# An antibody Fv against the enterocin A immunity protein

The target is the enterocin A immunity protein of Enterococcus: MGNAAEEKVLLLLQGIEENLAKEATATKVYSILKSAIIELSAPKIHGLQFKALLHDLLQKINIEIGLNGLKLDDDSQNKWNELEALYFEGLGSWAKSTTLARVLGSQQ

The starting heavy (H:) and light (L:) chains, each numbered sequentially, are: VH: EVQLVESGGGLVQPGGSLRLSCAASGFTLYNRGIHWVRQAPGKGLEWVASIIPKNNLKYYADSVKGRFTISADTSKNTAYLQMNSLRAEDTAVYYCARRTPYDPTDDDARAYWGQGTLVTVSS VL: DIQMTQSPSSLSASVGDRVTITCRASQSILNDLAWYQQKPGKAPKLLIYSASRLASGVPSRFSGSRSGTDFTLTISSLQPEDFATYYCQQYFELPYTFGQGTKVEIK

Modelled complex:
């Protein structure tokens, strides 16, 4: 995941945070998201550390959506879907990059 | 219109195996997952396992880790609980359950439970 | 693991009575507490979610409240169909855990 993708992830999260700040019943999810944005925004958090923290956030929020009944508004859901797409592209890139560092040039 | 139907329960000896099914209708088993919850005769409720098929996220109670495997076949809209190395204490009615969205503006908040399937583990 | 301690284990009350059941979490769970009703031979039915929100189709005589880690289910005017066992359940974190149950007997 490159710096441009990391910046886009943070913009998407901030947009979702703004929407959730208006929700009385989203206290847990808002707190999770706010803490994650602080961690991901730290100046030295990039690359694999960024991806690991993002992975943890995705699991927490996907439990809320998938198991605990959280429903995001349409704007937040669209942002979440885009964020997941960026994560999975980056995860594939990280997996390919690890393998590719030993093979080079066959997958990008 | 949302329904969950469990099947596959029965009598089995200790050390045996059973596969439970949870057939879902009225919603797509993909972004929204299900739970397996069990209730031993005369006892309370115990969460067993959960799956979110979209993310391939699976979670288990400590009492069943290593013995039970949850899975889903999204083309059949069905979740499964493979139960291996069964013990007498696994005897229970097994329910599958799903919770609806809880948006503050949504008055359609419900949890959906099947009618349960009995698993008896006895010599 | 979060323990949910429910009390009383059973109670008897008359039709029309106000009934209160309590549940205490062993740690903060915010508002991630549900109340279920279960009648013999039936699956549990969701009454309350998010500590205080009424589930769809549940009569308004049911209500829930929270004070810190203490949660209360209240039935404002008990009806004959409210004979059942009631469970609280936390969904703040896995593993999800239930209270031991409160059996409500009419009369």
């Amino acid at each position: 995941m490159g710096n441009a993708a990391e910046e886009k992830v943070l913009l998407l999260l901030q947009g979702i945070e703004e929407n959730l700040a208006k929700e009385a019943t989203a206290t847990k999810v808002y707190s999770i998201l706010k803490s994650a944005i602080i961690e991901l925004s730290a100046p030295k958090i990039h690359g694999l550390q960024f991806k690991a923290l993002l992975h943890d956030l995705l699991q927490k929020i996907n439990i809320e959506i998938g198991l605990n009944g959280l429903k995001l508004d349409d704007d937040s859901q669209n942002k979440w879907n885009e964020l997941e797409a960026l994560y999975f592209e980056g995860l594939g890139s990280w997996a390919k990059s690890t393998t590719l560092a030993r093979v080079l040039g066959s997958q990008q | 219109e949302v329904q969950l139907v469990e099947s596959g329960g029965g009598l089995v000896q200790p050390g045996g195996s059973l596969r439970l099914s949870c057939a879902a209708s009225g919603f797509t088993l993909y972004n929204r997952g299900i739970h397996w919850v069990r209730q031993a005769p005369g006892k309370g409720l115990e969460w067993v396992a959960s799956i979110i098929p979209k993310n391939n996220l699976k979670y288990y109670a400590d009492s069943v880790k290593g013995r039970f495997t949850i899975s889903a076949d999204t083309s059949k809209n069905t979740a499964y609980l493979q139960m291996n190395s069964l013990r007498a204490e696994d005897t229970a009615v097994y329910y599958c359950a799903r919770r609806t969205p809880y948006d503050p503006t949504d008055d359609d908040a419900r949890a959906y439970w099947g009618q349960g399937t009995l698993v008896t583990v006895s010599s | 693991d979060i323990q949910m301690t429910q009390s009383p284990s059973s109670l008897s009350a008359s039709v029309g009575d106000r009934v209160t059941i309590t549940c205490r979490a062993s740690q903060s769970i915010l508002n991630d507490l549900a109340w279920y009703q279960q009648k013999p031979g039936k699956a549990p039915k969701l009454l309350i979610y998010s500590a205080s929100r009424l589930a769809s189709g549940v009569p308004s005589r049911f209500s829930g409240s929270r004070s810190g880690t203490d949660f209360t289910l209240t039935i404002s005017s008990l009806q004959p169909e409210d004979f059942a066992t009631y469970y609280c359940q936390q969904y703040f974190e896995l593993p999800y855990t239930f209270g031991q149950g409160t059996k409500v007997e009419i009369k």

All structures and changes in binding described here are predictions, not measurements.

## Around the target's Ile63 and Gly66

The first mutant has leucine in place of H:Gly33, which shares a backbone hydrogen bond with the target's Gly66, and arginine in place of H:Tyr59, which rests on the target's Ile63 (unprefixed residues are always the target's). It is predicted to rank far below the starting design as a binder. No reliable pose emerges; leucine may crowd the close backbone approach, or arginine may suit the nonpolar Ile63 poorly.

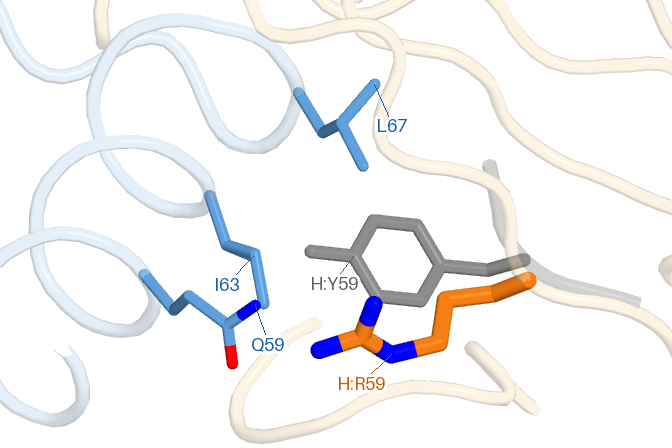
Arginine in place of H:Tyr59, overlaid on the earlier pose near Ile63 and Leu67, with the old side chain gray, the new one orange and target residues blue. These views use one predicted model apiece and draw its polar contacts as dashes; the text counts only contacts that most of the models share.

Next come leucine in place of H:Tyr59 and arginine in place of L:Leu94, which only grazes Ile63. The target is predicted to be engaged about as well as before. The binder docks differently, with H:Leu59 against Asn81 and L:Arg94 in a salt bridge with Glu82. These contacts seem to bring no net advantage, and the starting design stays.

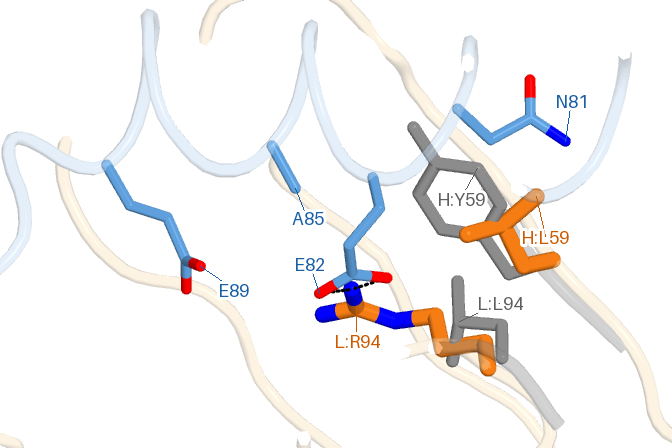
L:Arg94 and H:Leu59 near Asn81 and Glu82, with the old binder overlaid on the new pose.

## The target's Asn68 and Lys28

H:Tyr102 lies against Asn68, Gly69 and Leu70, and L:Tyr96 hydrogen-bonds to Asn68. Were the binder to take on glycine and isoleucine in their respective places, the expected result would be little change in binding. Neither new residue keeps a steady contact, suggesting that the tyrosines contribute less than their positions imply. The starting design is retained.

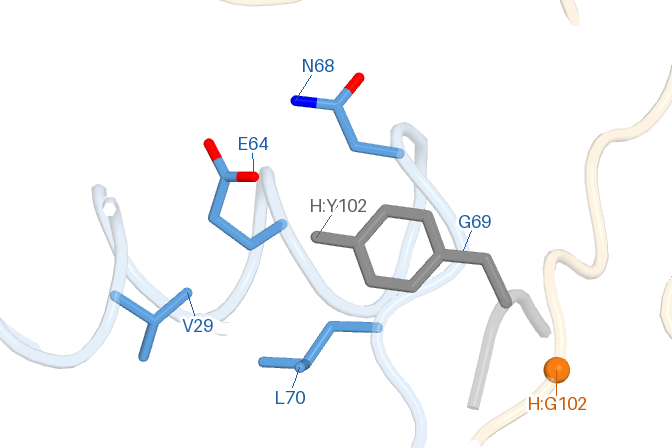
Glycine in place of H:Tyr102, beside Asn68, Gly69 and Leu70.

The next mutant has lysine in place of H:Arg32, a hydrogen-bond donor to the Ile65 backbone, and threonine in place of H:Ser50, which touches Leu67. It also has glycine in place of L:Asp32, the salt-bridge partner of Lys28, and tyrosine in place of L:Phe92, which packs and backbone-bonds with that lysine. This variant is predicted to be a much weaker binder. Its pose is uncertain; losing the salt bridge is one plausible cause among several.

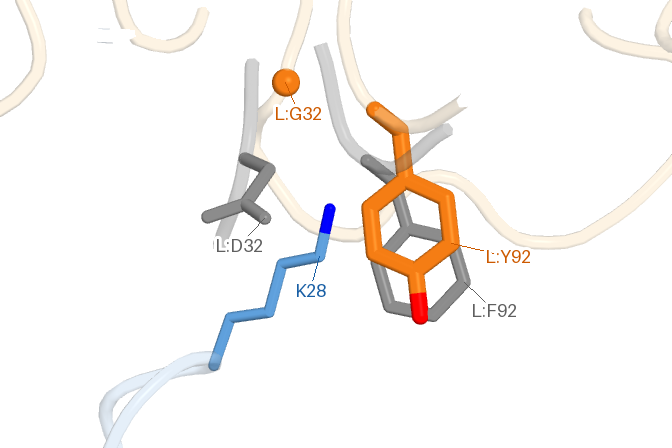
L:Tyr92 and L:Gly32 near Lys28.

Another mutant changes only those partners of Lys28, with phenylalanine in place of L:Asp32 and leucine in place of L:Phe92. Relative to the starting design, it is predicted to bind far worse. Again no dependable pose appears. L:Asp32 sits near the like-charged Glu64, but pairing with Lys28 may be worth that repulsion.

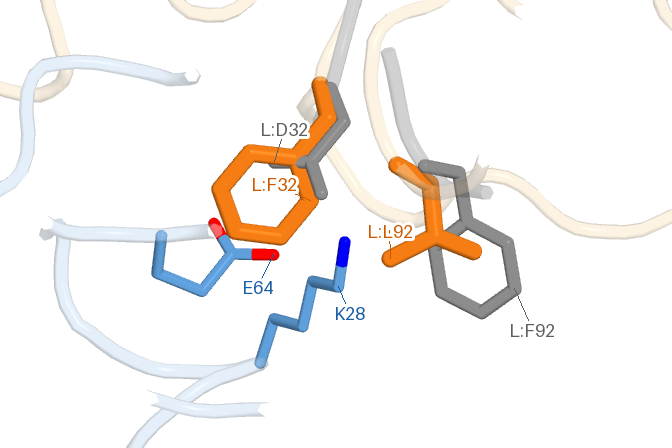
L:Leu92 and L:Phe32 overlaid on the earlier pose, near Lys28 and Glu64.

## The heavy-chain loops along Gln59 to Lys71

H:Leu57 brushes Gln59 and Asn62, while L:Glu93 has no steady contact. With serine in place of each, the binder is expected to rank below the starting design. No pose is settled, and such faint original contacts do not explain the loss.

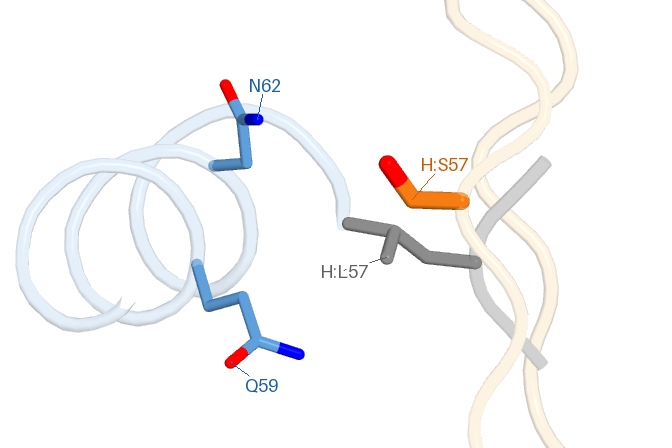
Serine in place of H:Leu57, near Gln59 and Asn62.

Alanine now stands in place of H:Gly33, opposite Gly66, and valine in place of H:Ile34, which just reaches Leu67. The target is predicted to be engaged less well. The pose is again unresolved. Even a methyl group may hinder the backbone pairing at H:33, although the valine could share the blame.

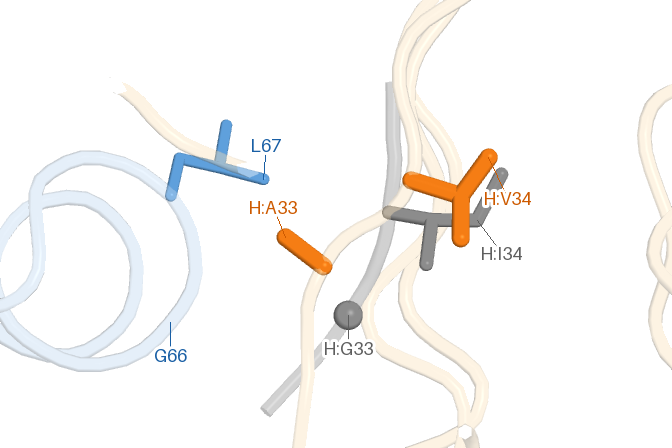
H:Ala33 and H:Val34 near Gly66 and Leu67.

H:Lys54 grazes Asn81, and H:Tyr102 covers Asn68 to Leu70. Were the binder to take on arginine in place of the lysine and histidine in place of the tyrosine, the predicted result would be improved binding. H:Arg54 forms a salt bridge with Glu84, and H:His102 makes backbone-to-backbone hydrogen bonds with Gly69 and Lys71, its side chain also bonding to the Gly69 backbone. Arginine's reach or histidine's compact polar ring could account for the gain. This mutant becomes the best design so far.

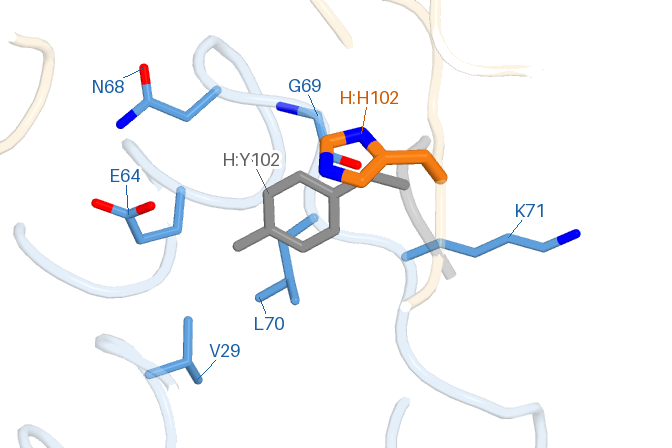
Histidine in place of H:Tyr102, along Asn68 to Lys71.

Onto that design go serine in place of H:Pro104, which skims Glu23, and tyrosine in place of L:Phe92, beside Lys28. This variant is expected to be about equally effective and is not kept. The serine makes no steady contact, and L:Tyr92 reproduces the phenylalanine's contacts, though L:Tyr91 loses its backbone bond to Lys28. Either ring apparently serves here.

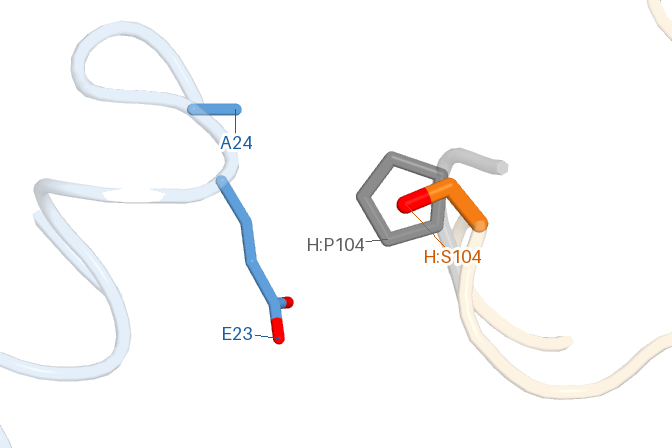
Serine in place of H:Pro104, near Glu23 and Ala24.

H:Arg32 now bonds to the backbones of Ile65 and Leu70, while H:Arg99 lightly touches Leu67 to Gly69. Relative to the best design so far, a mutant with glutamine and leucine in their respective places is predicted to bind about the same. Both positions largely let go, but H:Ile52 gains Ile63 and H:Thr100 bonds to the Leu67 backbone, perhaps in compensation. Neither replacement is carried forward.

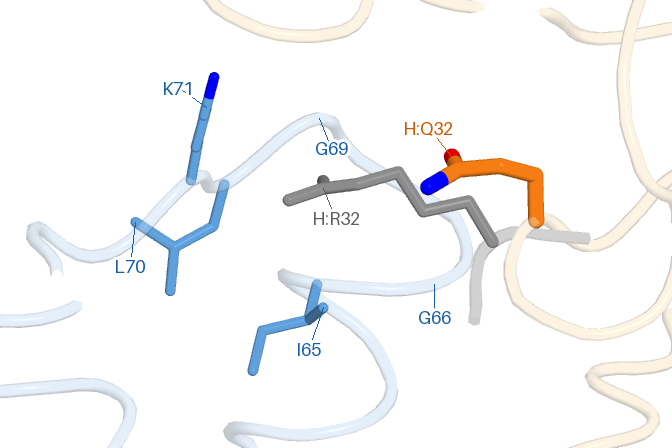
Glutamine in place of H:Arg32, near Ile65, Gly66 and Leu70.

Methionine in place of H:Gly33, the partner of Gly66, is next combined with tryptophan in place of L:Tyr96, the partner of Asn68. The binder is expected to rank far below the best design so far. No credible pose is found. Tryptophan may be too bulky, but every mutant with a side chain at H:33 has fared poorly, which points to a lack of room there.

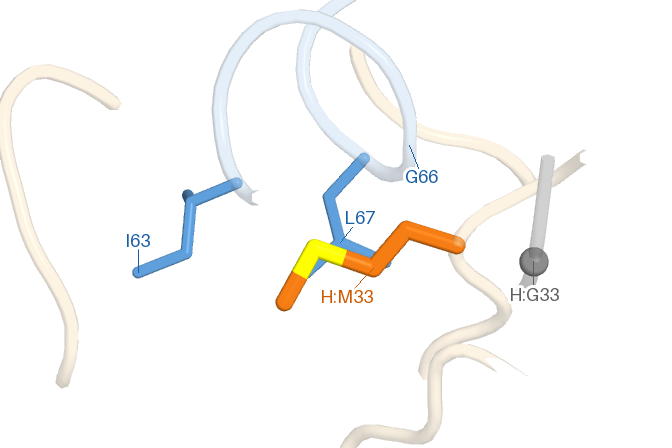
Methionine in place of H:Gly33, overlaid on the earlier pose near Gly66 and Leu67.

H:Pro101 leans on Lys71, and L:Tyr91 packs against Asn68 while its backbone bonds to Lys28 and Asn68. With leucine in place of the proline and arginine in place of the tyrosine, modelled engagement of the target is worse. H:Leu101 meets Gly69, and L:Arg91 adds hydrogen bonds to Leu67 and Asn68. However, H:His102 loses its bonds to Gly69 and Lys71, which may outweigh those additions.

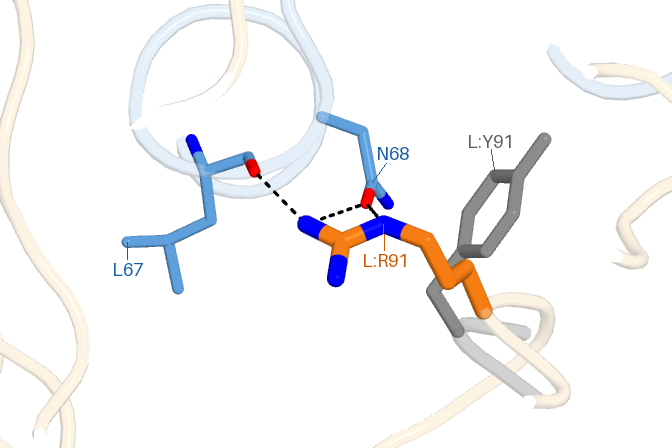
Arginine in place of L:Tyr91, beside Leu67 and Asn68.

H:Tyr59 now spans Ile63 and Leu67, and L:Phe92 still lies on Lys28. Were the binder to take on histidine in place of both, a loss of binding would be expected. H:His59 reaches only Ile63, and L:His92 keeps the backbone bond without the packing. The smaller, more polar rings probably cover these nonpolar surfaces and the lysine's hydrocarbon stem less well.

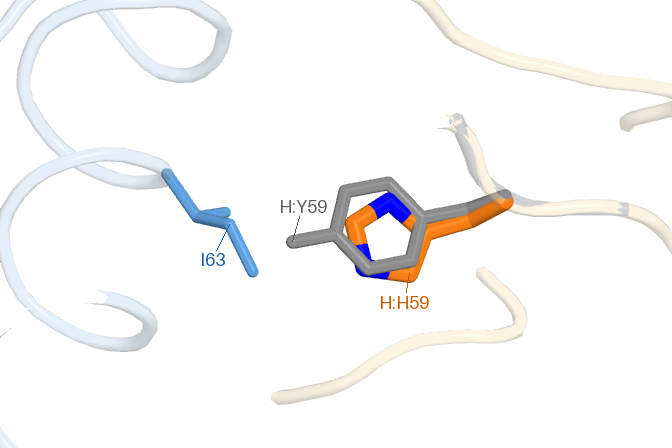
Histidine in place of H:Tyr59 beside Ile63, with the old binder overlaid on the new pose.

## The helical face around Asn62

The next mutant has phenylalanine in place of H:Asn55, which rests on Asn62, and tyrosine in place of H:Leu57, which hardly reaches it. As a variant of the best design so far, it is predicted to be a stronger binder. H:Phe55 packs against both Asn62 and Phe88, and H:Tyr57 against Gln59. The broad rings plausibly bury more helical surface, offsetting the hydrogen bonds that H:Arg32 loses. Both replacements are carried forward.

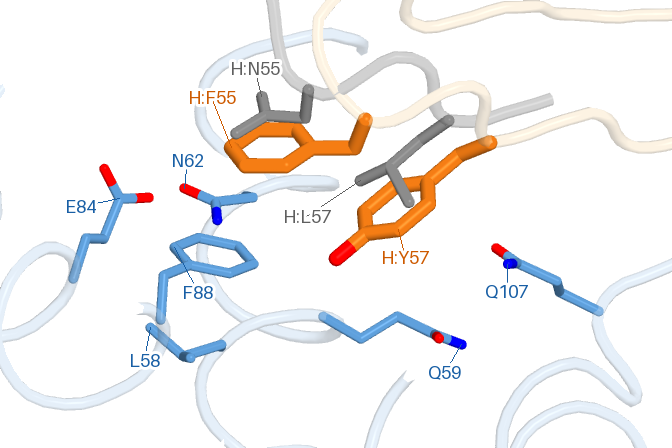
H:Phe55 and H:Tyr57 near Gln59, Asn62 and Phe88.

## The third heavy-chain loop and its neighbours

Threonine goes in place of H:Lys58, which grazes Gln108, and proline in place of H:Arg99, still in light contact with Leu67 to Gly69. Relative to the best design so far, this mutant is predicted to bind worse. Neither new residue holds the target, and the pose shifts, costing H:His35 its bond to Leu67 and H:His102 its backbone pairing with Gly69. Leucine was tolerated at H:99, so proline's constrained backbone may be distorting the loop.

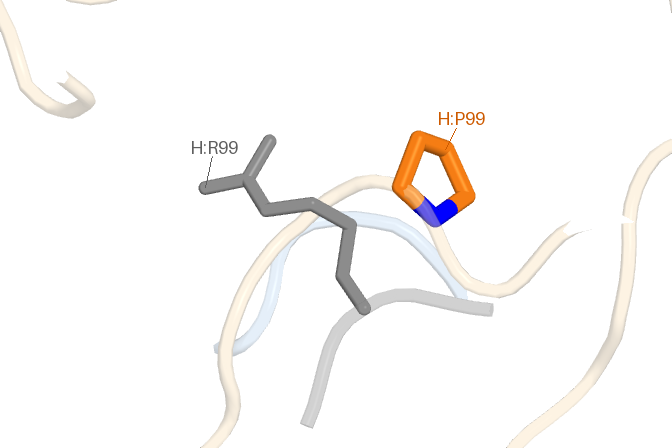
Proline in place of H:Arg99, with the old binder overlaid on the new pose and no target residue close enough to draw.

Threonine in place of H:Lys58 returns, with glycine in place of H:Thr100, threonine in place of H:Pro101 and tyrosine in place of L:Asn31. Of the old residues, H:Pro101 packs on Lys71, while the others only brush Gln108, Gly69 and Ala26, respectively. The binder is predicted to rank above the best design so far, and succeeds it. The new residues scarcely touch the target, yet H:Arg32 regains its bonds to Ile65 and Leu70 and H:Arg99 settles against Asn68, while H:His102 gives up a bond to Gly69. A more flexible loop may let neighbours seat better, though no single replacement can be credited.

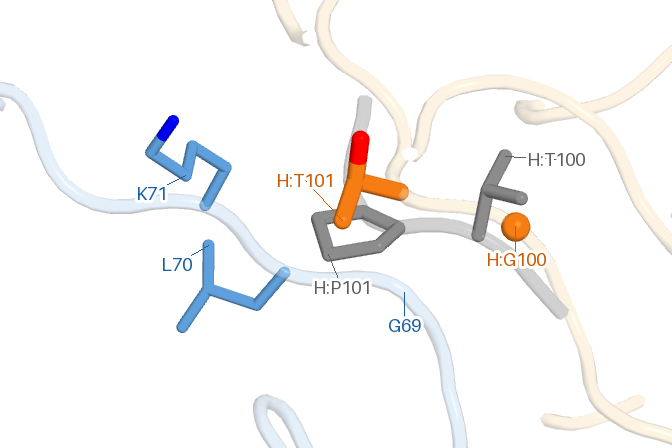
H:Thr101 and H:Gly100 near Gly69, Leu70 and Lys71.

H:Tyr57 lies on Gln59, H:Arg99 on Asn68 and H:Gly100 near Gly69, and H:Asp106 forms a salt bridge with Lys71. With leucine in place of the first two, valine in place of the glycine and serine in place of the aspartate, the target is predicted to be engaged far worse. Their contacts fade or vanish, the pose moves, and H:Arg54 parts from Glu84. Losing charge pairing on both sides of the site is a likely contributor.

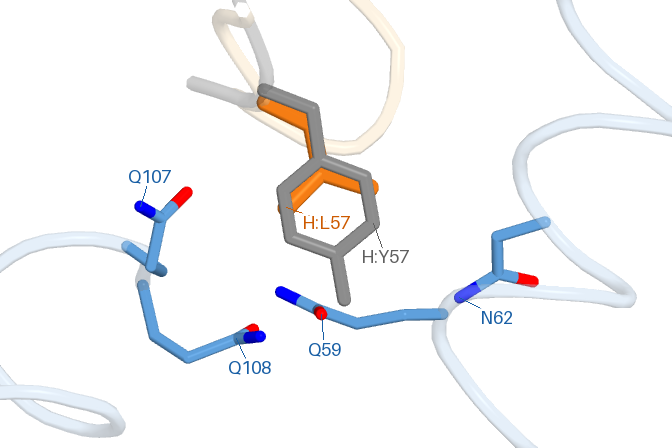
Leucine in place of H:Tyr57, near Gln59 and Asn62.

Another mutant has asparagine in place of H:Arg32, bonded to Ile65 and Leu70, and leucine in place of H:Ser50, against Leu67. It adds histidine in place of H:Gly100, near Gly69, and glycine in place of H:Asp103, against Lys71. Were the binder to adopt these, the expected result would be a large loss of binding. No trustworthy pose remains; crowding at H:50 or H:100 is possible, but the causes cannot be separated.

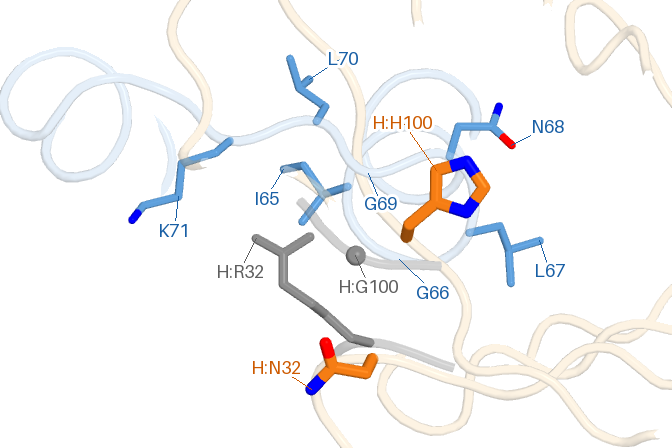
H:Asn32 and H:His100 overlaid on the earlier pose, along Ile65 to Lys71.

## What the target wants

The overall best design carries H:Arg54, H:Phe55, H:Tyr57, H:Thr58, H:Gly100, H:Thr101, H:His102 and L:Tyr31. It is predicted to bind far better than the starting design, with a confidently modelled interface.

Its sequences are: VH: EVQLVESGGGLVQPGGSLRLSCAASGFTLYNRGIHWVRQAPGKGLEWVASIIPRFNYTYYADSVKGRFTISADTSKNTAYLQMNSLRAEDTAVYYCARRGTHDPTDDDARAYWGQGTLVTVSS VL: DIQMTQSPSSLSASVGDRVTITCRASQSILYDLAWYQQKPGKAPKLLIYSASRLASGVPSRFSGSRSGTDFTLTISSLQPEDFATYYCQQYFELPYTFGQGTKVEIK

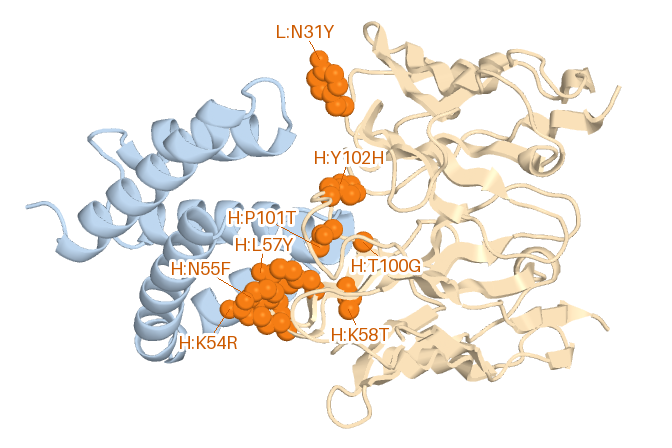
The final complex, with the target pale blue, the binder pale orange and side chains that differ from the start as orange spheres.

The predictions favor a binder that closely follows the target's backbone from Ile65 to Lys71, with glycine at H:33, histidine at H:102, and H:His35 and a small H:Ser50 against Leu67. They favor aromatic rings at H:55, H:57 and H:59 over Phe88, Asn62, Gln59 and Ile63, and at L:91 and L:92 beside Asn68 and Lys28. Complementary charges flank this core: H:Arg54 for Glu84, L:Asp32 for Lys28 and H:Asp106 for Lys71.

They disfavor a side chain at H:33, proline at H:99, histidine in place of both H:Tyr59 and L:Phe92, and removal of the aspartates that meet the target's lysines. Because replacements were always tested in groups, each of these preferences remains an inference.